Substitutions in a nanobody modelled against a thioesterase-like protein

The target is a fluoroacetyl-CoA-specific thioesterase-like domain-containing protein from Eremococcus coleocola, possibly just one domain of it. The site spans its N-terminal strand, the end of a helix and the loop that follows.

Target sequence: MKEIEKEFQVTPELSAAKMGSGQLEVLATPALIAMMENTAQDLLNGVLEAGQSSVGTQIQCNHLIASAIGSSIIVKARLIKEDQRFYSFELEAFDGENMIAKGSHQRAIINVEKFMAHL

Starting nanobody, 124 residues: QVQLVESGGGLVQAGGSLRLSCAASGRSFSDYLMGWFRQAPGKEREFVAAIKLPPTTKYYADSVKGRFTISRDNAKNTVYLQMNSLKPEDTAVYYCAASSSPIGYDRPDYYEYWGQGTQVTVSS

This is the structural model for those sequences.
């Protein structure tokens, strides 16, 4: 199985205040979830063929520690299971040496043209 | 003329460390996926690690997780592979490669540019 590590900057527009998920100038939980999903989809790129992409089917995140604006967040995703076109991941996020989040995620590989045609 | 040149290979005892370098020239690779592959005698070339930026994104084969670290210095147009806790199974020729696309990062046939390789030998 493969693992990915991806770095993100916490910009002001990713704060809870700016995203509307809270009142404080700290990394918003939904922004962190987006970083975590982006990291997992990027890992899955190694198995994609021409005309394919992936879509998320579920995500779970425990956001354990707050991060300041300007922080660098390291997200790690590890592929733990493949079941036909479904792929399951373990997710972790770090601010420095501190783990700030843990989670899980599932994605499905899809054909882009077919998927978009049935919206 | 585009050129990738690996260095830092050699003979090391099991448990030891080596740092490989891949110096790139002839164009900017700042937005390229840069990868390390290895090939042992009689085996197919296998994925080891890859890095791209921005943002900094690192991919690892399961066999090297926690032991190898890939890094990149865009100012020097150089990619590094720090190899710790080396095992006899890590013995191979290590190749640096570059691709303009992150799709198929673990597939040798998706990489456009290749270095000549550097030998790493891990003795027991």
């Amino acid at each position: 199985m493969k693992e990915i590590e991806k770095e993100f900057q916490v910009t002001p527009e990713l704060s809870a205040a700016k995203m509307g998920s809270g009142q404080l100038e700290v990394l918003a939980t939904p922004a962190l979830i987006a970083m975590m999903e982006n990291t997992a989809q990027d890992l899955l790129n190694g198995v994609l063929e021409a005309g394919q992409s992936s879509v998320g089917t579920q995500i779970q995140c425990n956001h354990l520690i707050a991060s300041a604006i300007g922080s660098s967040i390291i997200v790690k995703a590890r592929l733990i299971k493949e079941d036909q076109r479904f792929y399951s991941f373990e997710l972790e996020a770090f601010d420095g040496e501190n783990m700030i989040a843990k989670g899980s995620h599932q994605r499905a590989i899809i054909n882009v043209e077919k998927f978009m045609a049935h919206l | 003329q585009v050129q990738l040149v690996e260095s830092g290979g050699g003979l090391v005892q099991a448990g030891g460390s080596l740092r490989l370098s891949c110096a790139a020239s002839g164009r900017s690779f700042s937005d390229y996926l840069m990868g390390w592959f290895r090939q042992a005698p009689g085996k197919e070339r296998e994925f080891v690690a890859a890095i791209k930026l921005p943002p900094t994104t690192k991919y690892y084969a399961d066999s090297v997780k926690g032991r190898f670290t890939i890094s990149r210095d865009n100012a020097k147009n150089t990619v590094y592979l720090q190899m710790n806790s080396l095992k006899p199974e890590d013995t191979a020729v290590y190749y640096c490669a570059a691709s303009s696309s992150p799709i198929g990062y673990d597939r040798p046939d998706y990489y456009e540019y290749w270095g000549q390789g550097t030998q790493v030998t891990v003795s027991s």

Numbering runs sequentially along each chain, not by an antibody scheme. Every structure and binding outcome here is computed, and nothing has been measured. Each variant is built on the current lead, the best design so far, and compared with it. Substitutions are always in the nanobody.

The first variant is Y59F+G104D. Y59, in CDR2, lies against the target's I4 and D42 and hydrogen bonds to D42, while G104, in CDR3, makes a backbone hydrogen bond with the target's N45. Predicted binding is much weaker, and the model cannot place the nanobody reliably. Phenylalanine lacks the hydroxyl that bonds to D42, and aspartate may crowd the close backbone contact, so either could be responsible.

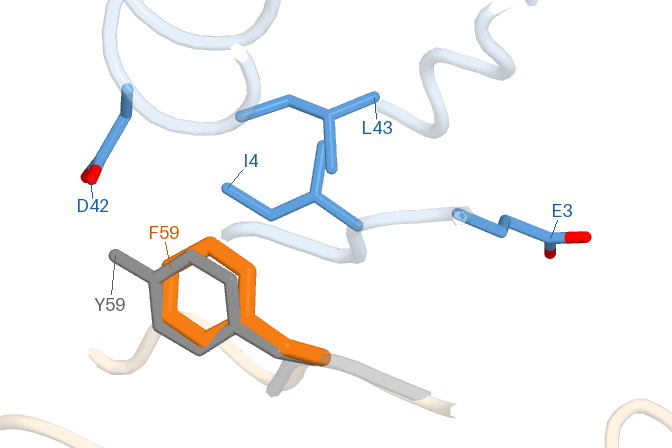
Y59F overlaid on the earlier pose near target I4 and D42, with the old side chain gray, the new one orange and target residues blue. Each close-up shows one of several predicted models, with close polar atoms joined by dashes; the text goes by what most predictions agree on, which may be fewer bonds.

Y59F+G104E alters the same contacts with I4, D42 and N45, using a longer acid. Again predicted binding is far weaker, with no dependable pose. Extra reach brings no rescue, though the shared Y59F could be masking any difference between the acids.

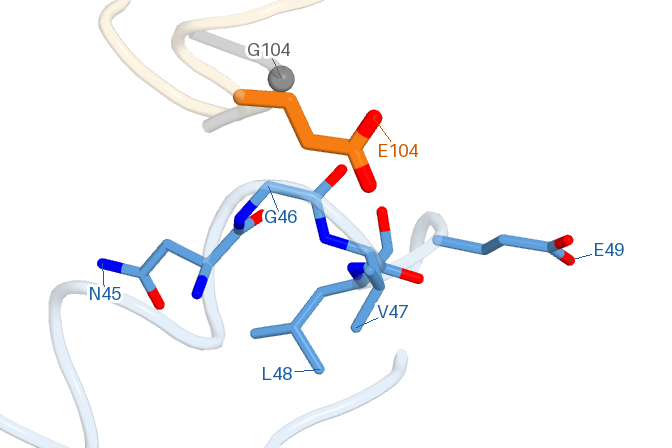
G104E overlaid on the earlier pose beside target N45 through E49.

Y105K+D106Q changes neighbors in CDR3. Y105 rests on the target's K2, L43, N45 and G46 and hydrogen bonds to the L43 backbone, and D106 forms a salt bridge with K2. The result is much weaker predicted binding and an uncertain pose. Losing the ring and the acid while adding a positive charge near K2 probably suits this patch poorly.

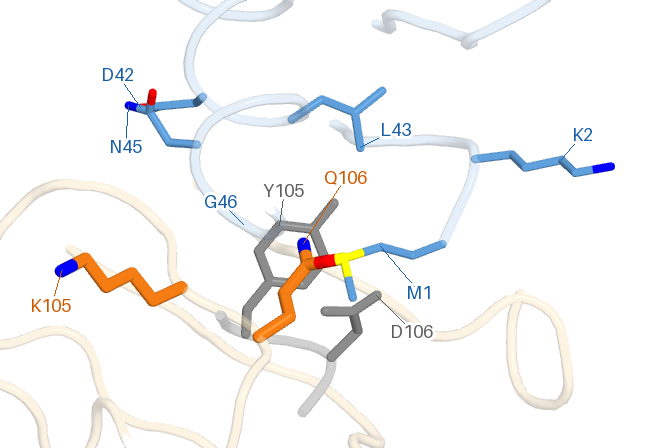
Y105K+D106Q with target K2, L43, N45 and G46.

In K58W+G104I, the CDR2 residue K58 starts out lying against the target's E5 and pairing with its backbone, as G104 does with N45. Predicted binding becomes far weaker, and no convincing complex forms. Both new side chains are bulky, and a branched isoleucine may be unable to adopt the backbone shape that glycine allows.

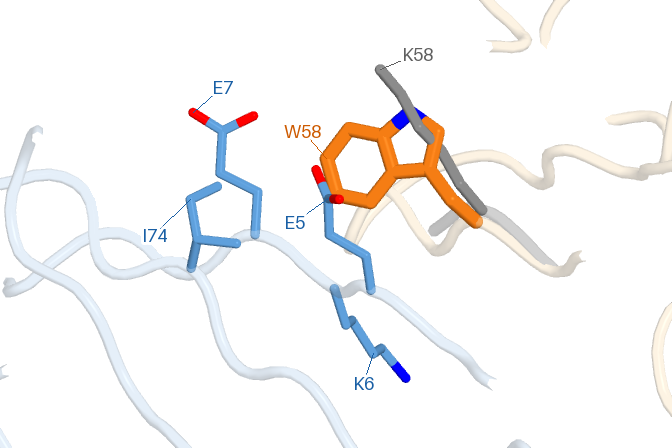
K58W overlaid on the earlier pose near target E5, K6 and E7.

K58N+Y105N puts asparagine in place of both the lysine on E5 and the ring over the target's helix end. This variant has much weaker predicted binding and no trustworthy pose. Asparagine can still make backbone bonds, so the loss more likely involves the side chains, whether the tyrosine's broad surface or the lysine's charge.

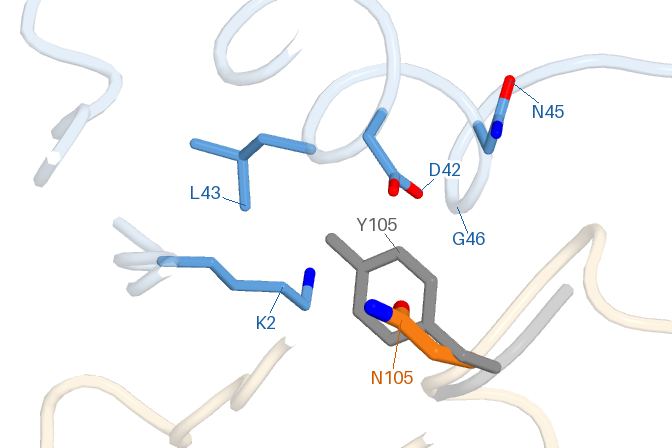
Y105N overlaid on the earlier pose near target K2, L43, N45 and G46.

K52P+K58R stays within CDR2. K52 forms a salt bridge with the target's D42, although it also sits near the positive K6, and K58 contacts E5. Predicted binding is far weaker, leaving the placement unclear. Arginine keeps the charge at 58, so suspicion falls more on proline, which removes the salt bridge and constrains the backbone.

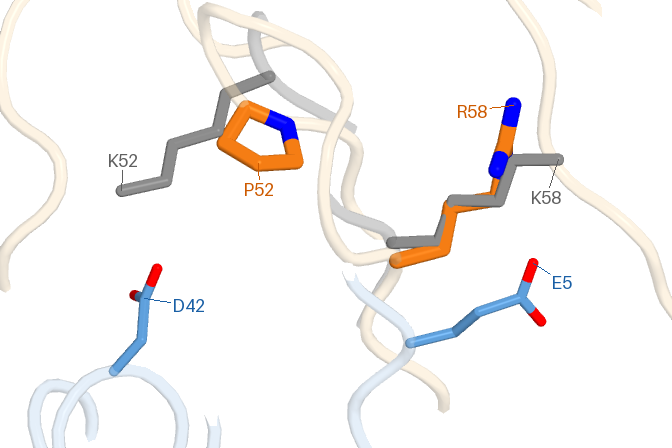
K52P+K58R overlaid on the earlier pose with target E5 and D42.

T56Y+G104D touches both loops: T56 pairs its backbone with the target's E7, and G104 with N45. Much weaker predicted binding follows, without a reliable pose. Y59 is intact this time, which adds to the case that position 104 needs glycine, but the large ring at 56 is another possible cause.

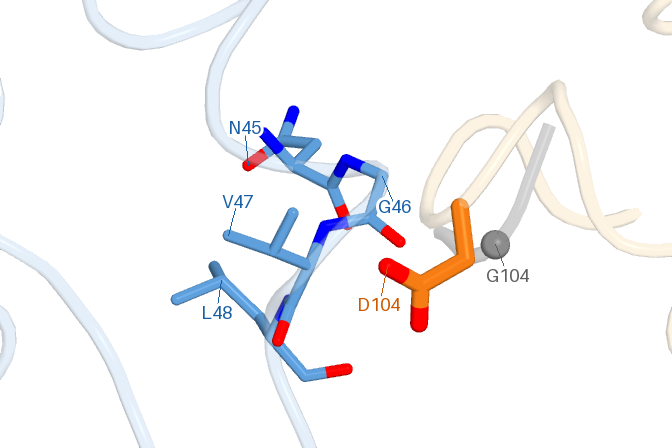
G104D overlaid on the earlier pose beside target N45 through L48.

T57Y+I103S replaces a CDR2 threonine nestled against the target's I4 and K6 and a CDR3 isoleucine that only grazes N45 and L48. Predicted binding turns out far weaker, and the model settles on no clear arrangement. Tyrosine may be too big for the threonine's space, though I103 could matter more than its light contact suggests.

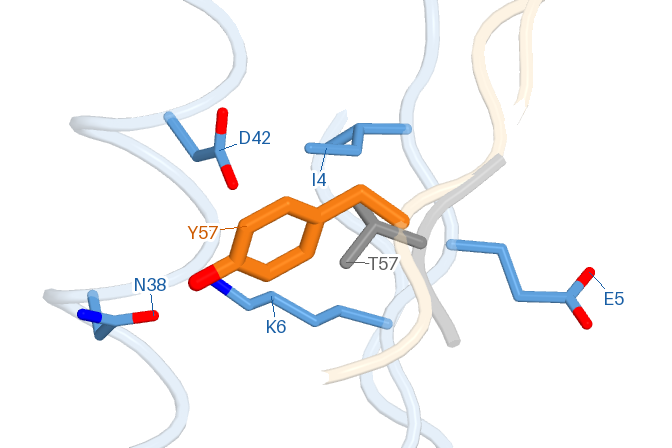
T57Y overlaid on the earlier pose among target I4, K6, N38 and D42.

Y105F+D106E revisits the ring on the helix end and the acid paired with K2. Predicted binding is stronger, and the variant becomes the current lead. F105 still covers L43, N45 and G46, despite losing the K2 contact and the hydrogen bond to L43. E106 keeps the salt bridge and also reaches G46 and V47, while the nanobody's Y110 gains a hydrogen bond to the target's A50 backbone. The hydroxyl appears dispensable and the longer acid may fit better, but their effects cannot be separated.

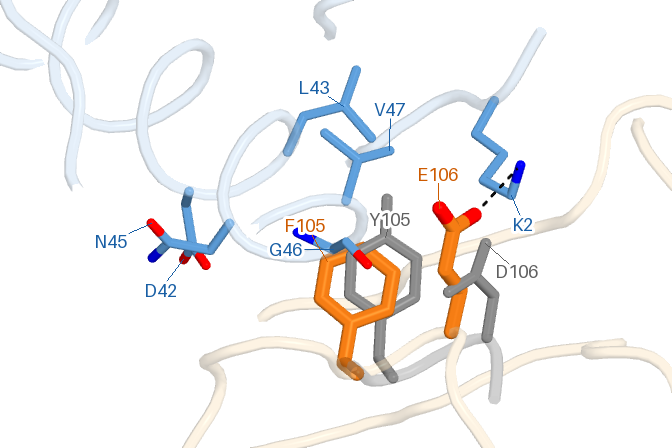
Y105F+D106E with target K2, L43, N45, G46 and V47.

Y59I+F105A removes the ring on I4 and D42 along with the ring on L43, N45 and G46. Against the new lead, predicted binding is much weaker, and the pose is unresolved. The smaller side chains probably leave gaps, and isoleucine cannot hydrogen bond to D42.

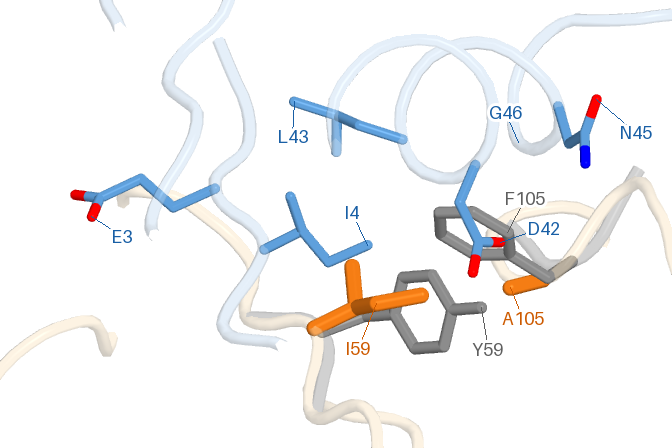
Y59I+F105A overlaid on the earlier pose near target I4, D42, L43, N45 and G46.

K52I+R107N takes out the lysine paired with D42 and a CDR3 arginine that, in the current lead, forms a salt bridge with the target's E49. Predicted binding ends up far weaker. Neither new residue holds a consistent contact, and the Y59 bond to D42 and the Y110 bond to A50 also disappear. Losing these charges seems to loosen the surrounding interface.

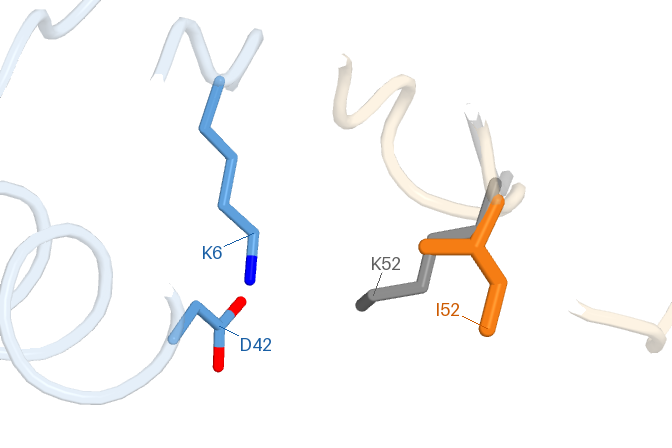
K52I with target K6 and D42.

T56I+P102S changes the threonine paired with the E7 backbone and a CDR3 proline that brushes the target's D42, N45 and G46. Predicted binding is essentially unchanged, so the lead stays. I56 keeps the backbone bond and adds side-chain contact with E7, S102 remains peripheral, and K52 is no longer close to K6. Both substitutions may be tolerated, or their effects may cancel.

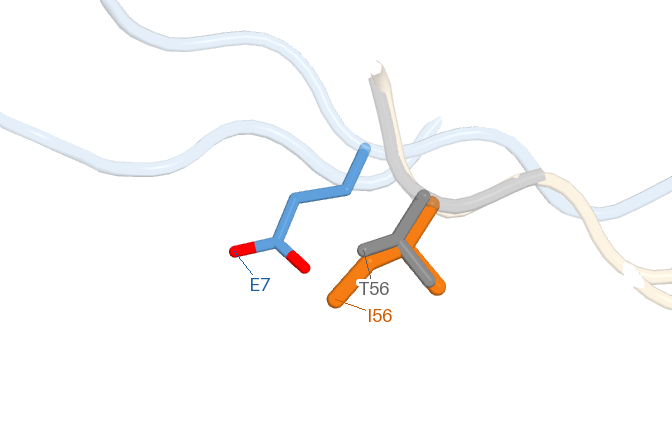
T56I beside target E7.

T56I+Y110E pairs the same substitution near E7 with replacement of the CDR3 tyrosine bonded to A50. This gives stronger predicted binding, and both substitutions carry forward. I56 again leans on E7, whereas E110 has no lasting target contact. R107 trades its E49 salt bridge for hydrogen bonds to the V47 and L48 backbone. Since T56I brought no net gain alongside P102S, Y110E may be helping, perhaps by repositioning R107.

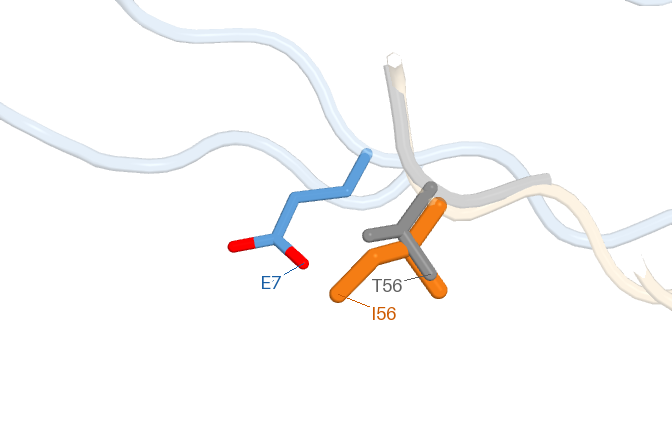
T56I against target E7.

G104I+E106F replaces the glycine bonded to N45 and the glutamate that touches G46 and pairs with K2. Predicted binding is much weaker, with no credible pose. Phenylalanine cannot form the salt bridge, and isoleucine may again crowd the helix end.

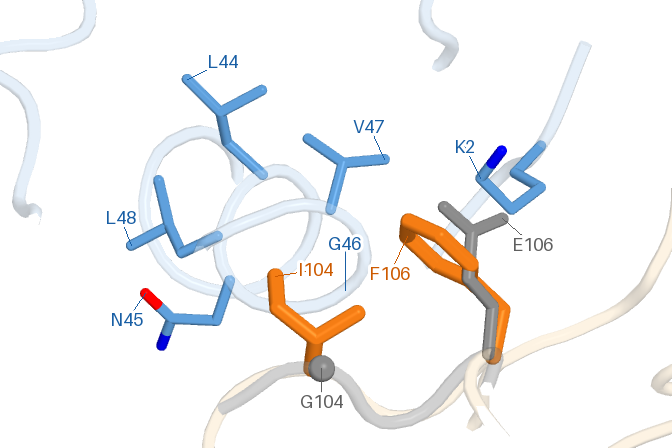
G104I+E106F overlaid on the earlier pose near target K2, N45, G46 and V47.

T57S+G104S removes a methyl group from the threonine on I4 and K6 and adds a small side chain to the glycine at N45. The outcome is far weaker predicted binding and a doubtful placement. Even serine may be too much at 104, or T57 may need its methyl group to fit snugly.

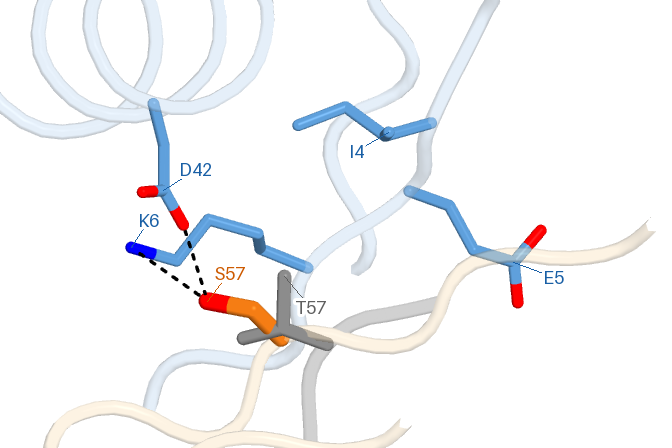
T57S with target I4, E5, K6 and D42.

P55R+E106Y changes a CDR2 proline resting on the target's K6 and the acid paired with K2. Predicted binding comes out much weaker, and no firm pose emerges. Arginine would bring a like charge toward K6 just as tyrosine removes the opposite charge from K2, and both changes plausibly hurt.

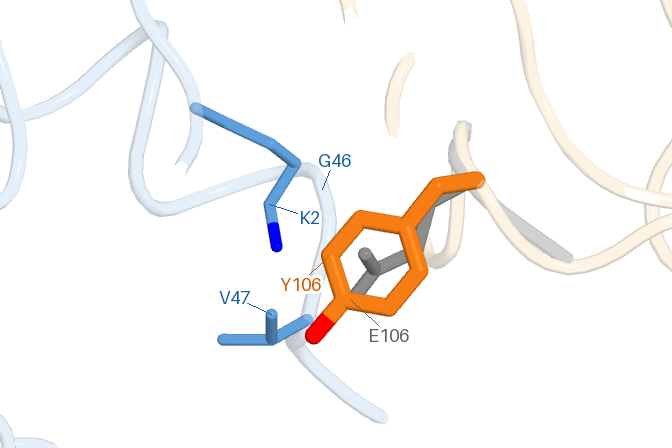
E106Y overlaid on the earlier pose near target K2, G46 and V47.

L53E+S99A alters a CDR2 leucine and a CDR3 serine, neither in regular contact with the target. Predicted binding is stronger, making this the current lead. The new residues also stay off the target, and R107 loses its bond to V47. The contacts do not explain the gain, though an effect on loop shape is possible.

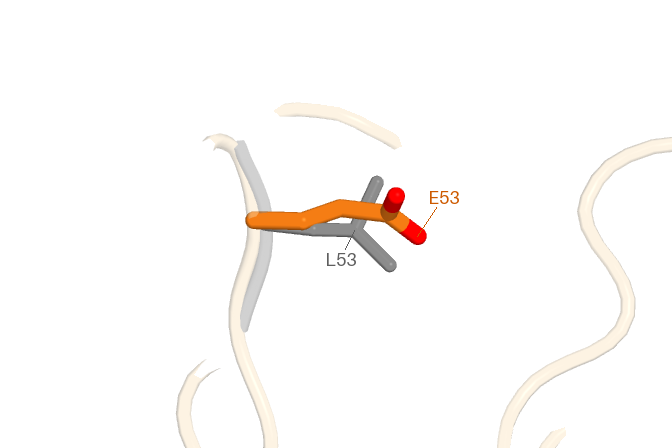
L53E, with no target residue near enough to be drawn.

P55N+E106T puts small polar residues in place of the proline on K6 and the glutamate on K2 and G46. Predicted binding is far weaker, and the pose is uncertain. With no added bulk to blame, the missing acid or the lost rigidity of proline is the likelier cause.

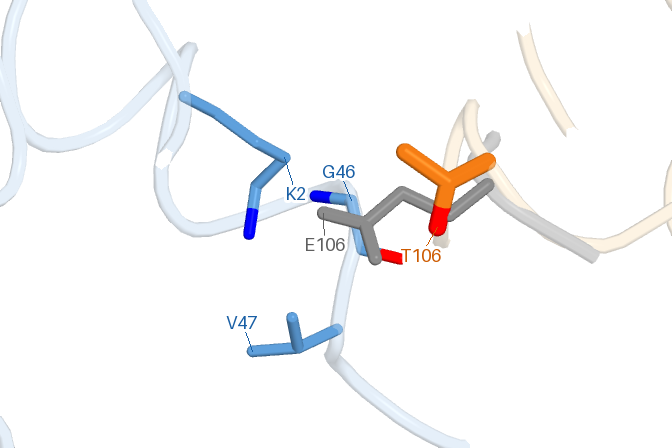
E106T overlaid on the earlier pose near target K2, G46 and V47.

The best design overall carries L53E+T56I+S99A+Y105F+D106E+Y110E. Its predicted binding is much stronger than that of the starting nanobody, and its interface is modelled with confidence.

Final sequence: QVQLVESGGGLVQAGGSLRLSCAASGRSFSDYLMGWFRQAPGKEREFVAAIKEPPITKYYADSVKGRFTISRDNAKNTVYLQMNSLKPEDTAVYYCAAASSPIGFERPDEYEYWGQGTQVTVSS

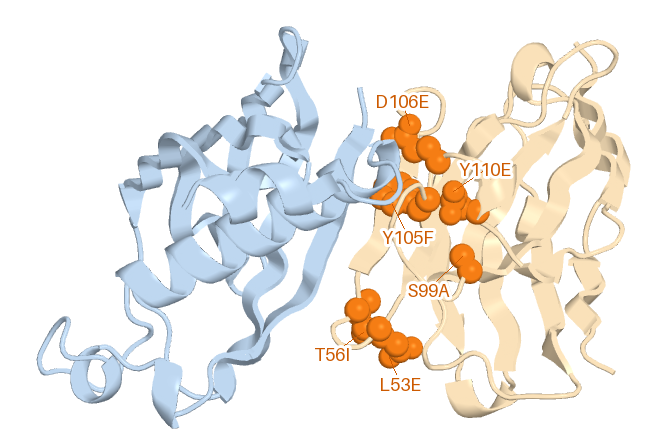
The whole final complex, with the target pale blue, the nanobody pale orange and side chains that differ from the start as orange spheres.

The predictions favor a binder that runs along the target's N-terminal strand while CDR3 covers the helix end. Nanobody positions 56, 58, 60 and 62 make backbone bonds with target E7, E5, E3 and M1, and the framework's K65 pairs with E3. Along this stretch, the favored side chains are proline at 55, isoleucine or threonine at 56, threonine at 57 and lysine at 58, with K52 and the Y59 hydroxyl holding the target's D42. In CDR3, the predictions favor glycine at 104 against N45, an aromatic ring at 105 over L43 and G46, an acid at 106 for K2, and arginine at 107 near the L48 backbone.

Because substitutions came in pairs, these preferences are inferences. The changes to avoid appear to be adding a side chain at 104, giving up the ring at 105 or the tyrosine at 59, and removing the charges that meet K2 and D42. Predicted gains come instead from conservative changes at the interface and from positions at or beyond its edge.